# Redesigning a nanobody against an aminoglycoside phosphotransferase domain

The target is an aminoglycoside phosphotransferase domain-containing protein from Actinomycetes.

Target sequence: MIHGDAWQGNLVVPRSTDPVLLDLDKVSLGQREWDLVQLAVDYTDFRRITDSQYRDFVDAYGGYDVTRWSGYRVLADIQELRWVGFAIGRTDSGRAAAAEAHHRIACLRGSIPKPWTWTAL

Starting nanobody, numbered sequentially along the chain: QVQLVESGGGSVQAGGSLRLSCAASGSFSNFKAVGWFRQAPGKEREGVAALRTRFGIAYYADSVKGRFTVSLDNAKNTVYLQMNSLKPEDTALYYCAATKSFPFNPPGPGEYDYWGQGTQVTVSA

Predicted starting complex, target first:
């Protein structure tokens, strides 16, 4: 099992000129928003990336800030719910997985304010 | 349906370099994340690196940060793990893994749906 802080603190955000980021312009609408939400929640809900890092990401993707889109919160909530469901499905894997599932549920219920810290399972 | 095949393993002296490759039977553009894991004899499988394929965002274990680099070559449909400054502690069977789901960041091992057979890396003192 990868421990959260050691694993999650090693984020490397590519520069706007990196070829991988340029390939994002070729995907269809809809998939674009789903993909963008995955990183955007690290900014809005988990605060794992700074304002300047998030701005760099937005600029690298052509200036489109998915968090300003009216559908953002709905997609973000759905994705976070899916990650809660994943953790619930892992509760038989041990006490740590069960504790993580409980924590994620408390976050979604509003018992734990943002920003949240979730452990990768 | 999807098969992942690792290659590039071998023996090297400490301080040396190796580059592992992972090829998929389908396009890596259909995966949301790819990861590298390793398992040494008598130890649990541990995460080494992960790459979100759409944005090129990479994650590394502390033990390899600064020495290993994960990358994707879309033209060759191949994921790489460049391993520099290798240590005897890096000796392990290395696995490529992938998922089409939207995993957490970084993805946990349980979030990967497809796994390769592994390629052996042996680092001599």
């Amino acid at each position: 099992m990868i421990h959260g802080d050691a694993w999650q603190g090693n984020l490397v955000v590519p520069r706007s000129t990196d070829p991988v980021l340029l390939d994002l312009d070729k995907v269809s609408l809809g998939q674009r928003e789903w993909d963008l939400v995955q990183l955007a929640v690290d900014y809005t809900d988990f605060r794992r990336i700074t304002d300047s890092q998030y701005r760099d990401f937005v600029d690298a993707y052509g200036g489109y800030d998915v968090t300003r889109w009216s559908g953002y919160r709905v997609l973000a909530d759905i994705q976070e719910l899916r990650w809660v469901g994943f953790a619930i499905g892992r509760t038989d894997s041990g006490r740590a997985a069960a504790a993580e599932a409980h924590h994620r549920i408390a976050c979604l219920r509003g018992s734990i304010p943002k920003p949240w810290t979730w452990t990768a399972l | 349906q999807v098969q992942l095949v690792e290659s590039g393993g071998g023996s090297v002296q400490a301080g040396g370099s190796l580059r592992l490759s992972c090829a998929a039977s389908g396009s890596f553009s259909n995966f949301k994340a790819v990861g590298w894991f390793r398992q040494a004899p008598g130890k649990e499988r541990e995460g080494v690196a992960a790459l979100r394929t759409r944005f090129g965002i990479a994650y590394y274990a502390d033990s390899v940060k600064g020495r290993f680099t994960v990358s994707l070559d879309n033209a060759k449909n191949t994921v790489y793990l460049q391993m520099n400054s290798l240590k005897p502690e890096d000796t392990a069977l290395y696995y490529c893994a992938a998922t089409k789901s939207f995993p957490f960041n970084p993805p946990g091992p349980g979030e990967y749906d497809y796994w390769g057979q592994g390629t052996q890396v042996t680092v001599s003192a």

Every structure and binding effect described here comes from computation rather than experiment.

## The CDR2 and CDR3 loops

Is a variant with Phe104→Trp and Glu111→Ser predicted to bind more strongly or more weakly than the starting nanobody?

Result: More weakly. In CDR3, Phe104 nestles among the target's Phe46, Trp83, Trp118 and Ala120. Tryptophan keeps only Trp83 and reaches Phe86, which the shortened residue 111 now merely grazes. Either change could be responsible.

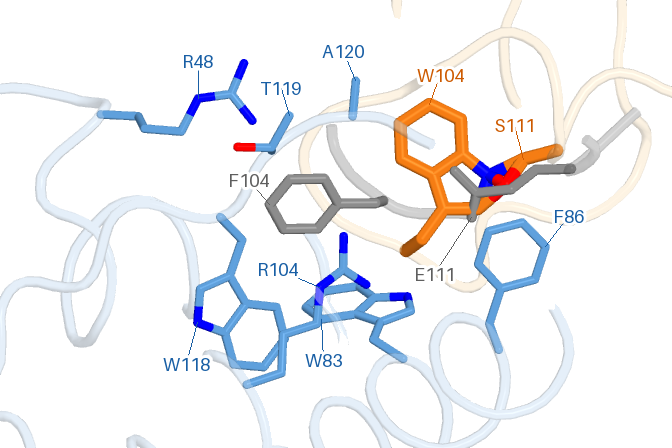
Phe104→Trp and Glu111→Ser near target Trp83 and Phe86, with old side chains gray, new ones orange and target residues blue. Only one of the repeated predictions is pictured each time, with dashes for its possible hydrogen bonds; a bond that most other predictions lack is treated as absent in the text.

We want predicted binding at least as good as the starting design's. Does Phe55→Ile clear that bar?

Result: Yes, and it surpasses it. This CDR2 residue gives up the target's Leu36 and Phe57, keeps Leu24 and Asp35, and gains a backbone hydrogen bond to Tyr61. The binder's Ile57 now reaches target Phe57, so a smaller hydrophobic group may let the loop settle better. This variant becomes the parent sequence, the basis for subsequent changes.

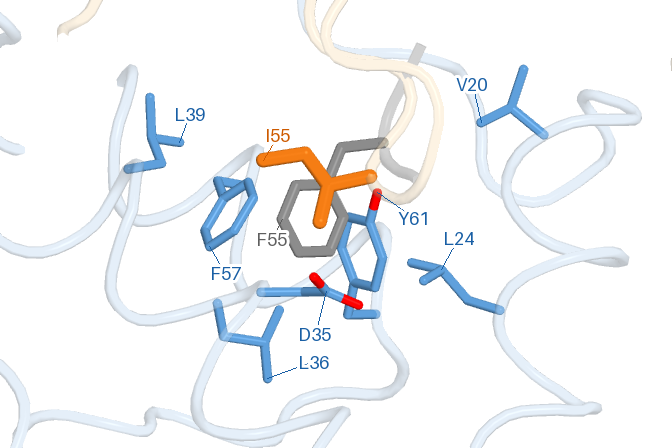
Phe55→Ile with target Leu24, Asp35, Phe57 and Tyr61.

Do Arg54→Lys and Pro107→Val disrupt the modelled association?

Result: No, it is about the same. Lysine loses arginine's salt bridge to target Asp35, but the binder's Lys32 forms one instead, perhaps compensating. Pro107 only brushed the target, and valine makes no lasting contact. The parent sequence stays.

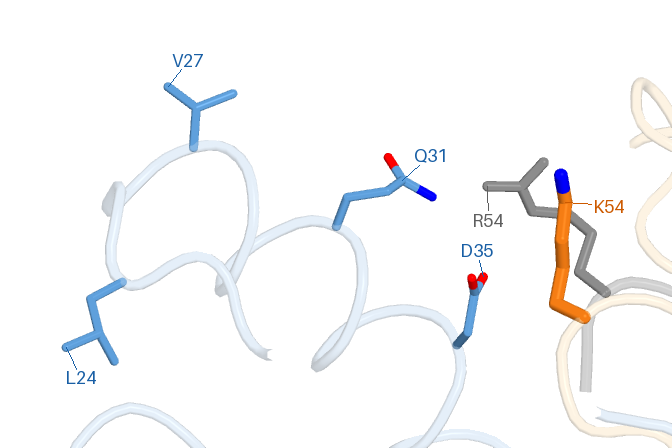
Arg54→Lys with target Gln31 and Asp35.

True or false: with Arg52→Lys and Gly108→Ser, predicted binding falls below that of the parent sequence.

Result: False; it improves. In CDR2, Lys52 keeps arginine's contact with target Gln38 and adds a hydrogen bond to its backbone. In CDR3, where glycine hardly reached the target, serine rests against Phe86 and Leu121 and hydrogen-bonds to the Leu121 backbone. Either new bond could help, and both changes carry forward.

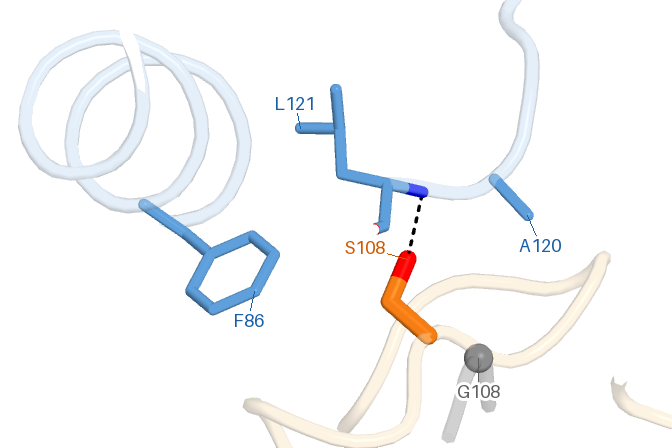
Gly108→Ser with target Phe86, Ala120 and Leu121.

Do Gly56→Thr and Glu111→Leu leave predicted affinity intact?

Result: No, it drops sharply. Threonine skims target Tyr61 where glycine had no steady contact, and leucine meets target Phe86 just as glutamate did. The binder shifts and Ser108 stops nestling against target Leu121, but these differences hardly explain so large a loss.

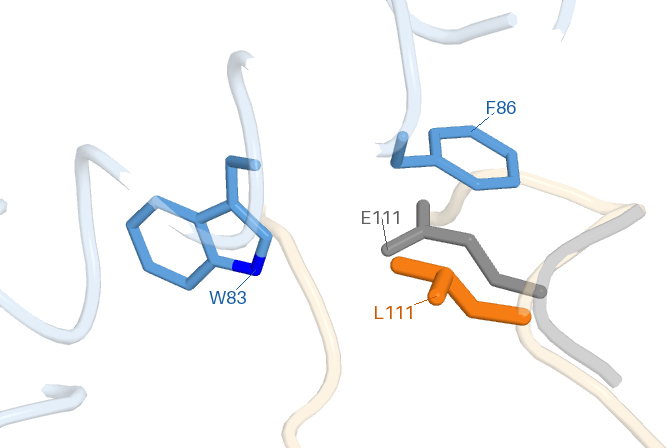
Glu111→Leu with target Trp83 and Phe86.

With Phe104→Trp alone, would the modelled complex be more or less stable?

Result: Much less stable. Tryptophan retains the target's Phe46, Arg48, Trp83 and Trp118 and adds Thr119. However, the binder moves and Lys52 loses its hydrogen bond to target Gln38. The larger ring may fit only at the expense of the rest of the interface.

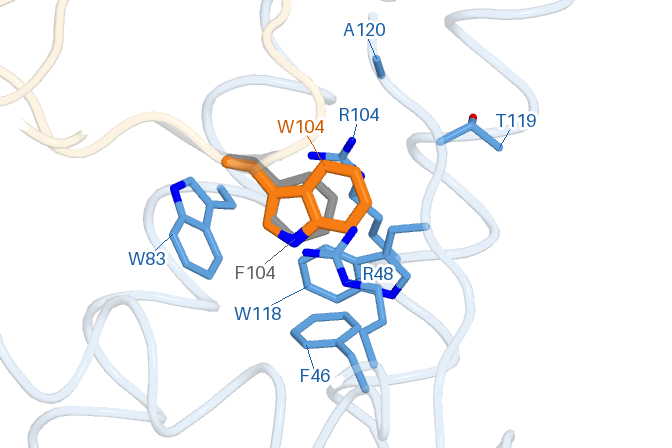
Phe104→Trp with target Phe46, Arg48, Trp83, Trp118 and Thr119.

Do Ile55→Asn and Gly56→His make a stronger or weaker predicted binder than the parent sequence?

Result: A far weaker one. Ile55 lay against the target's Asp35 and Phe57, but this variant has no reliably placed complex, so its contacts are unknown. A polar group at a hydrophobic contact, or bulk in place of glycine, could plausibly unsettle CDR2.

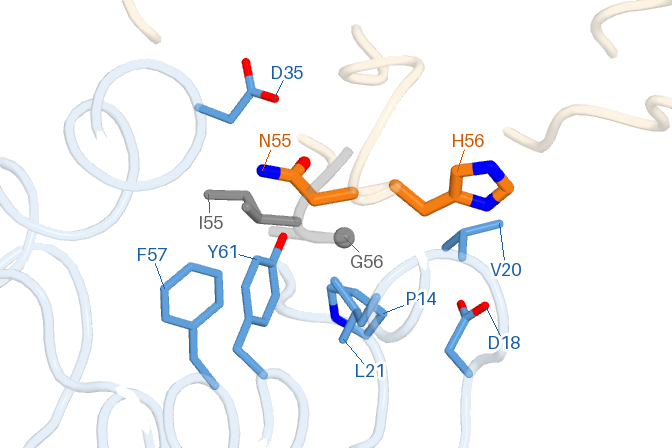
Ile55→Asn and Gly56→His with target Pro14, Asp35, Phe57 and Tyr61.

Does a variant with Ile55→Phe and Phe102→Gly at least match the parent sequence in predicted binding?

Result: No, it falls far short. Phe55 adds the target's Leu36 and Tyr61, but Gly102 has no ring to lay against Trp34 and Gln38, and the binder's Lys52 also leaves Gln38. Losing that ring probably hurts, although restoring Phe55 also undoes an earlier gain.

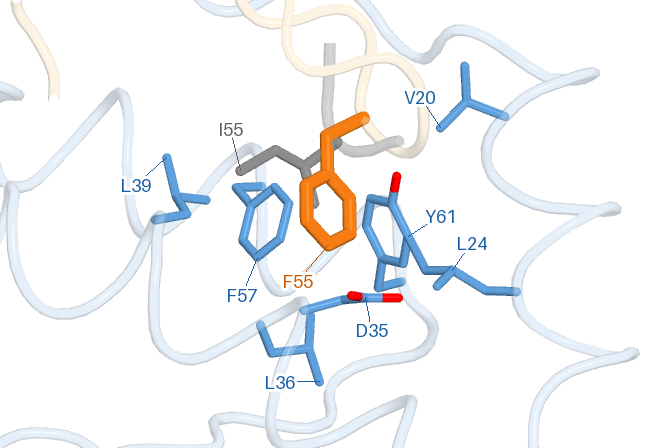
Ile55→Phe with target Asp35, Leu36, Phe57 and Tyr61.

## The surface around target Gln38 and Arg48

Does Asn105→Thr disrupt the predicted association?

Result: Yes, it weakens. Both residues hydrogen-bond through their backbone to target Arg48, and the binder's Lys52 even gains a salt bridge to target Asp42 as the complex shifts. The contacts do not explain the loss; a branched side chain may suit the CDR3 conformation less well.

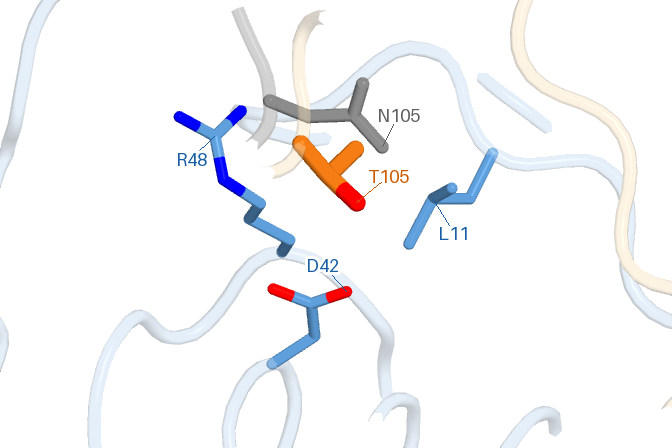
Asn105→Thr with target Asp42 and Arg48.

True or false: Tyr59→Ile with Phe104→Tyr lowers predicted affinity.

Result: True, by a wide margin. Neither residue at binder position 59 holds a steady contact. Tyr104 keeps the aromatic partners and hydrogen-bonds to target Arg48 and the Trp118 backbone, but the binder's Asn105 loses its bond to Arg48, and Lys52 its bond to Gln38. The new hydroxyl may pull the loop out of position, though its effect is not isolated.

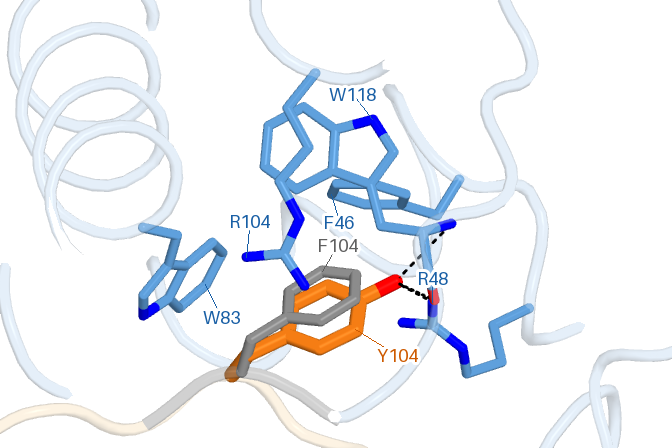
Phe104→Tyr with target Phe46, Arg48, Trp83 and Trp118.

Does computed affinity survive Ile55→Phe together with Phe104→Pro?

Result: No, it falls steeply. Phe55 again spreads onto the target's Leu36 and Tyr61, while Pro104 keeps Trp83 but abandons Phe46, Arg48 and Trp118. Proline cannot span this aromatic patch, which likely adds to the cost of reverting position 55.

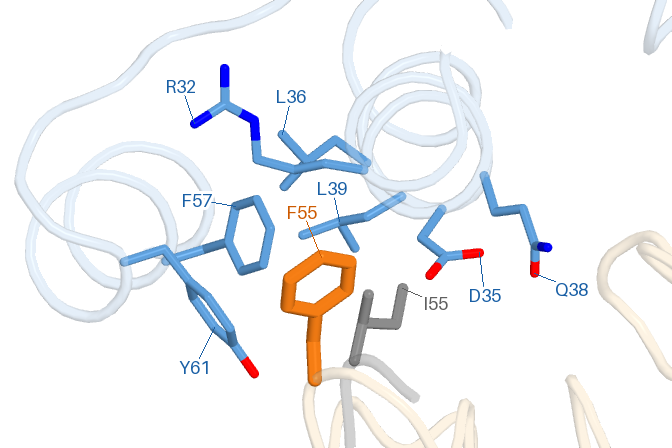
Ile55→Phe with target Asp35, Leu36, Phe57 and Tyr61.

Would Lys52→Arg and Tyr59→Phe make the modelled complex more or less stable?

Result: Far less stable. Arginine still hydrogen-bonds to target Gln38, but lysine's bond to the backbone and its close packing are gone. Phe59 only grazes target Arg48, where tyrosine had no steady partner. This is consistent with a preference for Lys52, but the missing tyrosine hydroxyl could also matter.

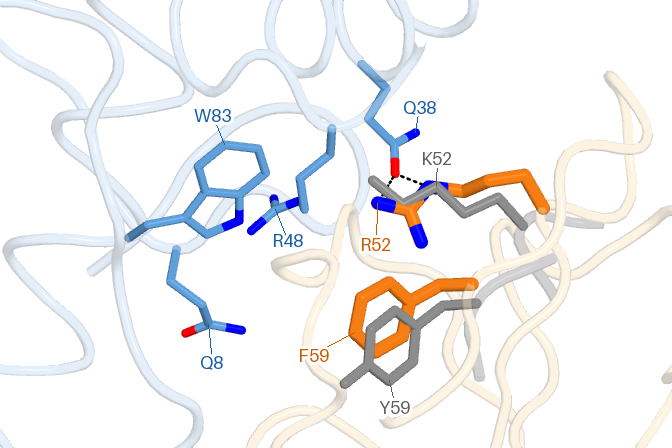
Lys52→Arg and Tyr59→Phe with target Gln38 and Arg48.

Which better describes the variant with Arg54→Gln and Asn105→Thr: stronger or weaker predicted binding than the parent sequence?

Result: Weaker. Neutral glutamine gives up the salt bridge to target Asp35 and gains a backbone hydrogen bond to Tyr61, while the binder's Lys32 again pairs with Asp35. Thr105 keeps the backbone bond to target Arg48 and now leans against it. Since Asn105→Thr was unfavorable alone, the loss cannot be pinned on position 54.

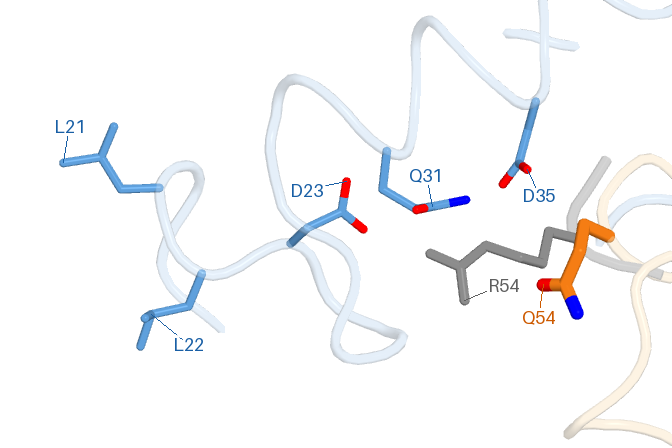
Arg54→Gln with target Gln31 and Asp35.

## The target's Asn10–Pro14 loop and aromatic patches

Can Gly56→Ala with Ile57→Val meet the predicted binding of the parent sequence?

Result: Yes, and exceed it. Alanine lightly touches the target's Val12, Pro14 and Tyr61, while valine keeps isoleucine's partners, Leu39 and Phe57, and adds Val13. The binder's Ala58 gains a backbone-to-backbone hydrogen bond with target Val12, and Tyr59 settles against Asn10 and Leu11. Together the changes seem to seat CDR2 closer to this loop, and both enter the parent sequence.

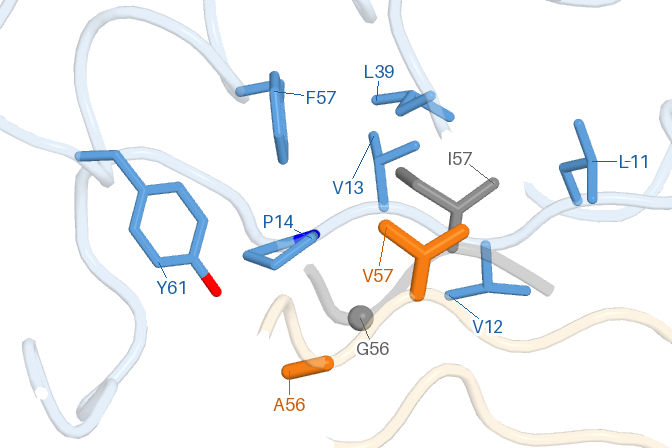
Gly56→Ala and Ile57→Val with target Val12, Val13, Pro14, Leu39 and Phe57.

Do Phe102→Tyr and Phe104→Trp disrupt the modelled association?

Result: Yes, severely. Tyr102 keeps the target's Trp34 and Gln38 and adds hydrogen bonds to Gln31 and Asp35. Trp104 adds target Arg48, while the binder's Pro106 loses target Thr119. New hydrogen bonds need not repay the cost of removing water from polar groups, but the tryptophan is also suspect.

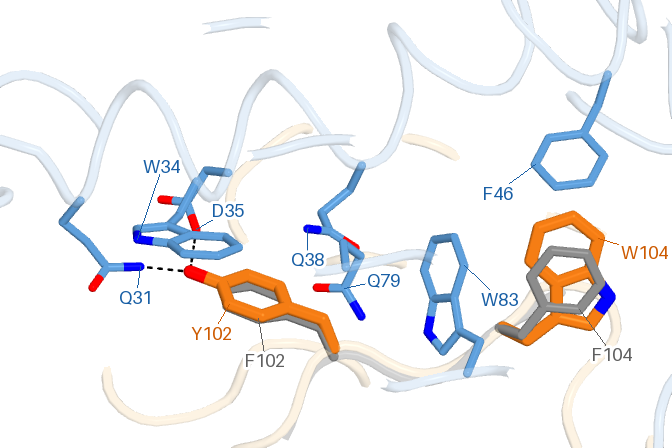
Phe102→Tyr and Phe104→Trp with target Gln31, Trp34, Asp35, Phe46 and Trp83.

True or false: on the updated parent sequence, Phe104→Trp alone reduces predicted binding.

Result: True. Tryptophan adds target Arg48 to Phe46, Trp83 and Trp118, but the binder loses both the Lys52 bond to Gln38 and the Pro106 contact with Thr119. The decline is milder than with Tyr102 present, suggesting that tyrosine carried its own cost.

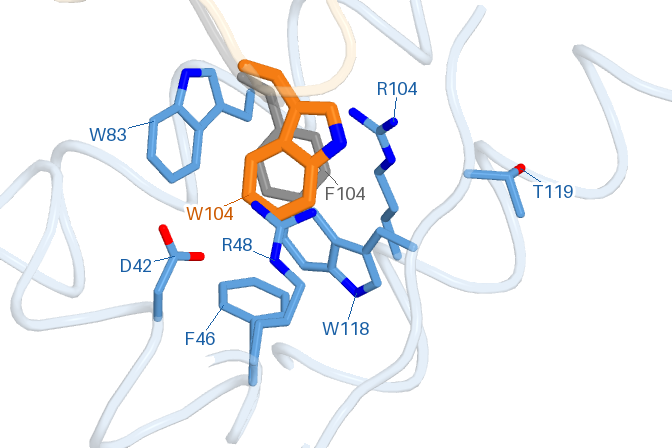
Phe104→Trp with target Phe46, Arg48, Trp83, Trp118 and Thr119.

Do Ala56→Gly and Phe104→Trp leave predicted affinity intact?

Result: No, it drops. Glycine brushes the same target residues as alanine, while tryptophan again gains target Arg48 and the binder's Pro106 loses Thr119. The decline resembles that with tryptophan alone. Lys52 keeps its hydrogen bond this time, so poor fit around CDR3 is the likelier common cause.

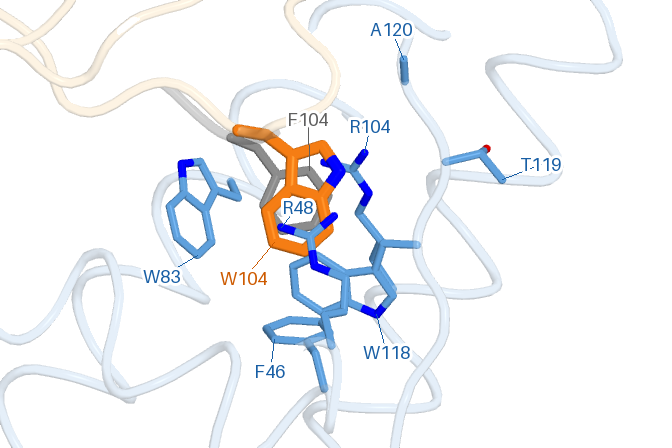
Phe104→Trp with target Phe46, Arg48, Trp83, Trp118 and Thr119.

## What this target wants

The best design carries Arg52→Lys, Phe55→Ile, Gly56→Ala, Ile57→Val and Gly108→Ser. It has a confidently modelled interface and is predicted to bind far better than the starting nanobody.

Best sequence: QVQLVESGGGSVQAGGSLRLSCAASGSFSNFKAVGWFRQAPGKEREGVAALKTRIAVAYYADSVKGRFTVSLDNAKNTVYLQMNSLKPEDTALYYCAATKSFPFNPPSPGEYDYWGQGTQVTVSA

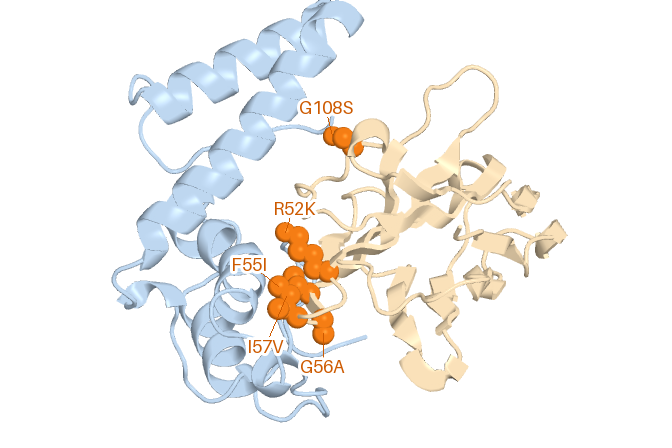
The whole complex, with the target pale blue, the binder pale orange and side chains that differ from the start as orange spheres.

In CDR3, the predictions favor phenylalanine at 102, against the target's Trp34 and Gln38, and at 104, among Phe46, Trp83 and Trp118. They prefer asparagine to threonine at 105. A small hydrogen-bonding serine suits position 108 beside target Leu121, and Glu111 remains against target Phe86.

In CDR2, they favor compact hydrophobic residues: Ile55 and Val57 against target Phe57, with a small residue between them. This stretch leads into Ala58, Tyr59 and framework Tyr60, which lie along the target's Asn10–Val12. Lys52 reaches the backbone of target Gln38, and Arg54 pairs with target Asp35, although Lys32 appears able to take over that salt bridge. Of the retained changes, only Phe55→Ile was tested alone.

The predictions argue most clearly against tryptophan at 104 and phenylalanine at 55. Less certainly, because these changes came in pairs, they discourage other replacements for Phe102 and Phe104, a polar residue at 55, bulk at 56, and changes to Tyr59 or Glu111. Throughout, they favor side chains that fit without displacing neighboring contacts over those that simply touch more of the target.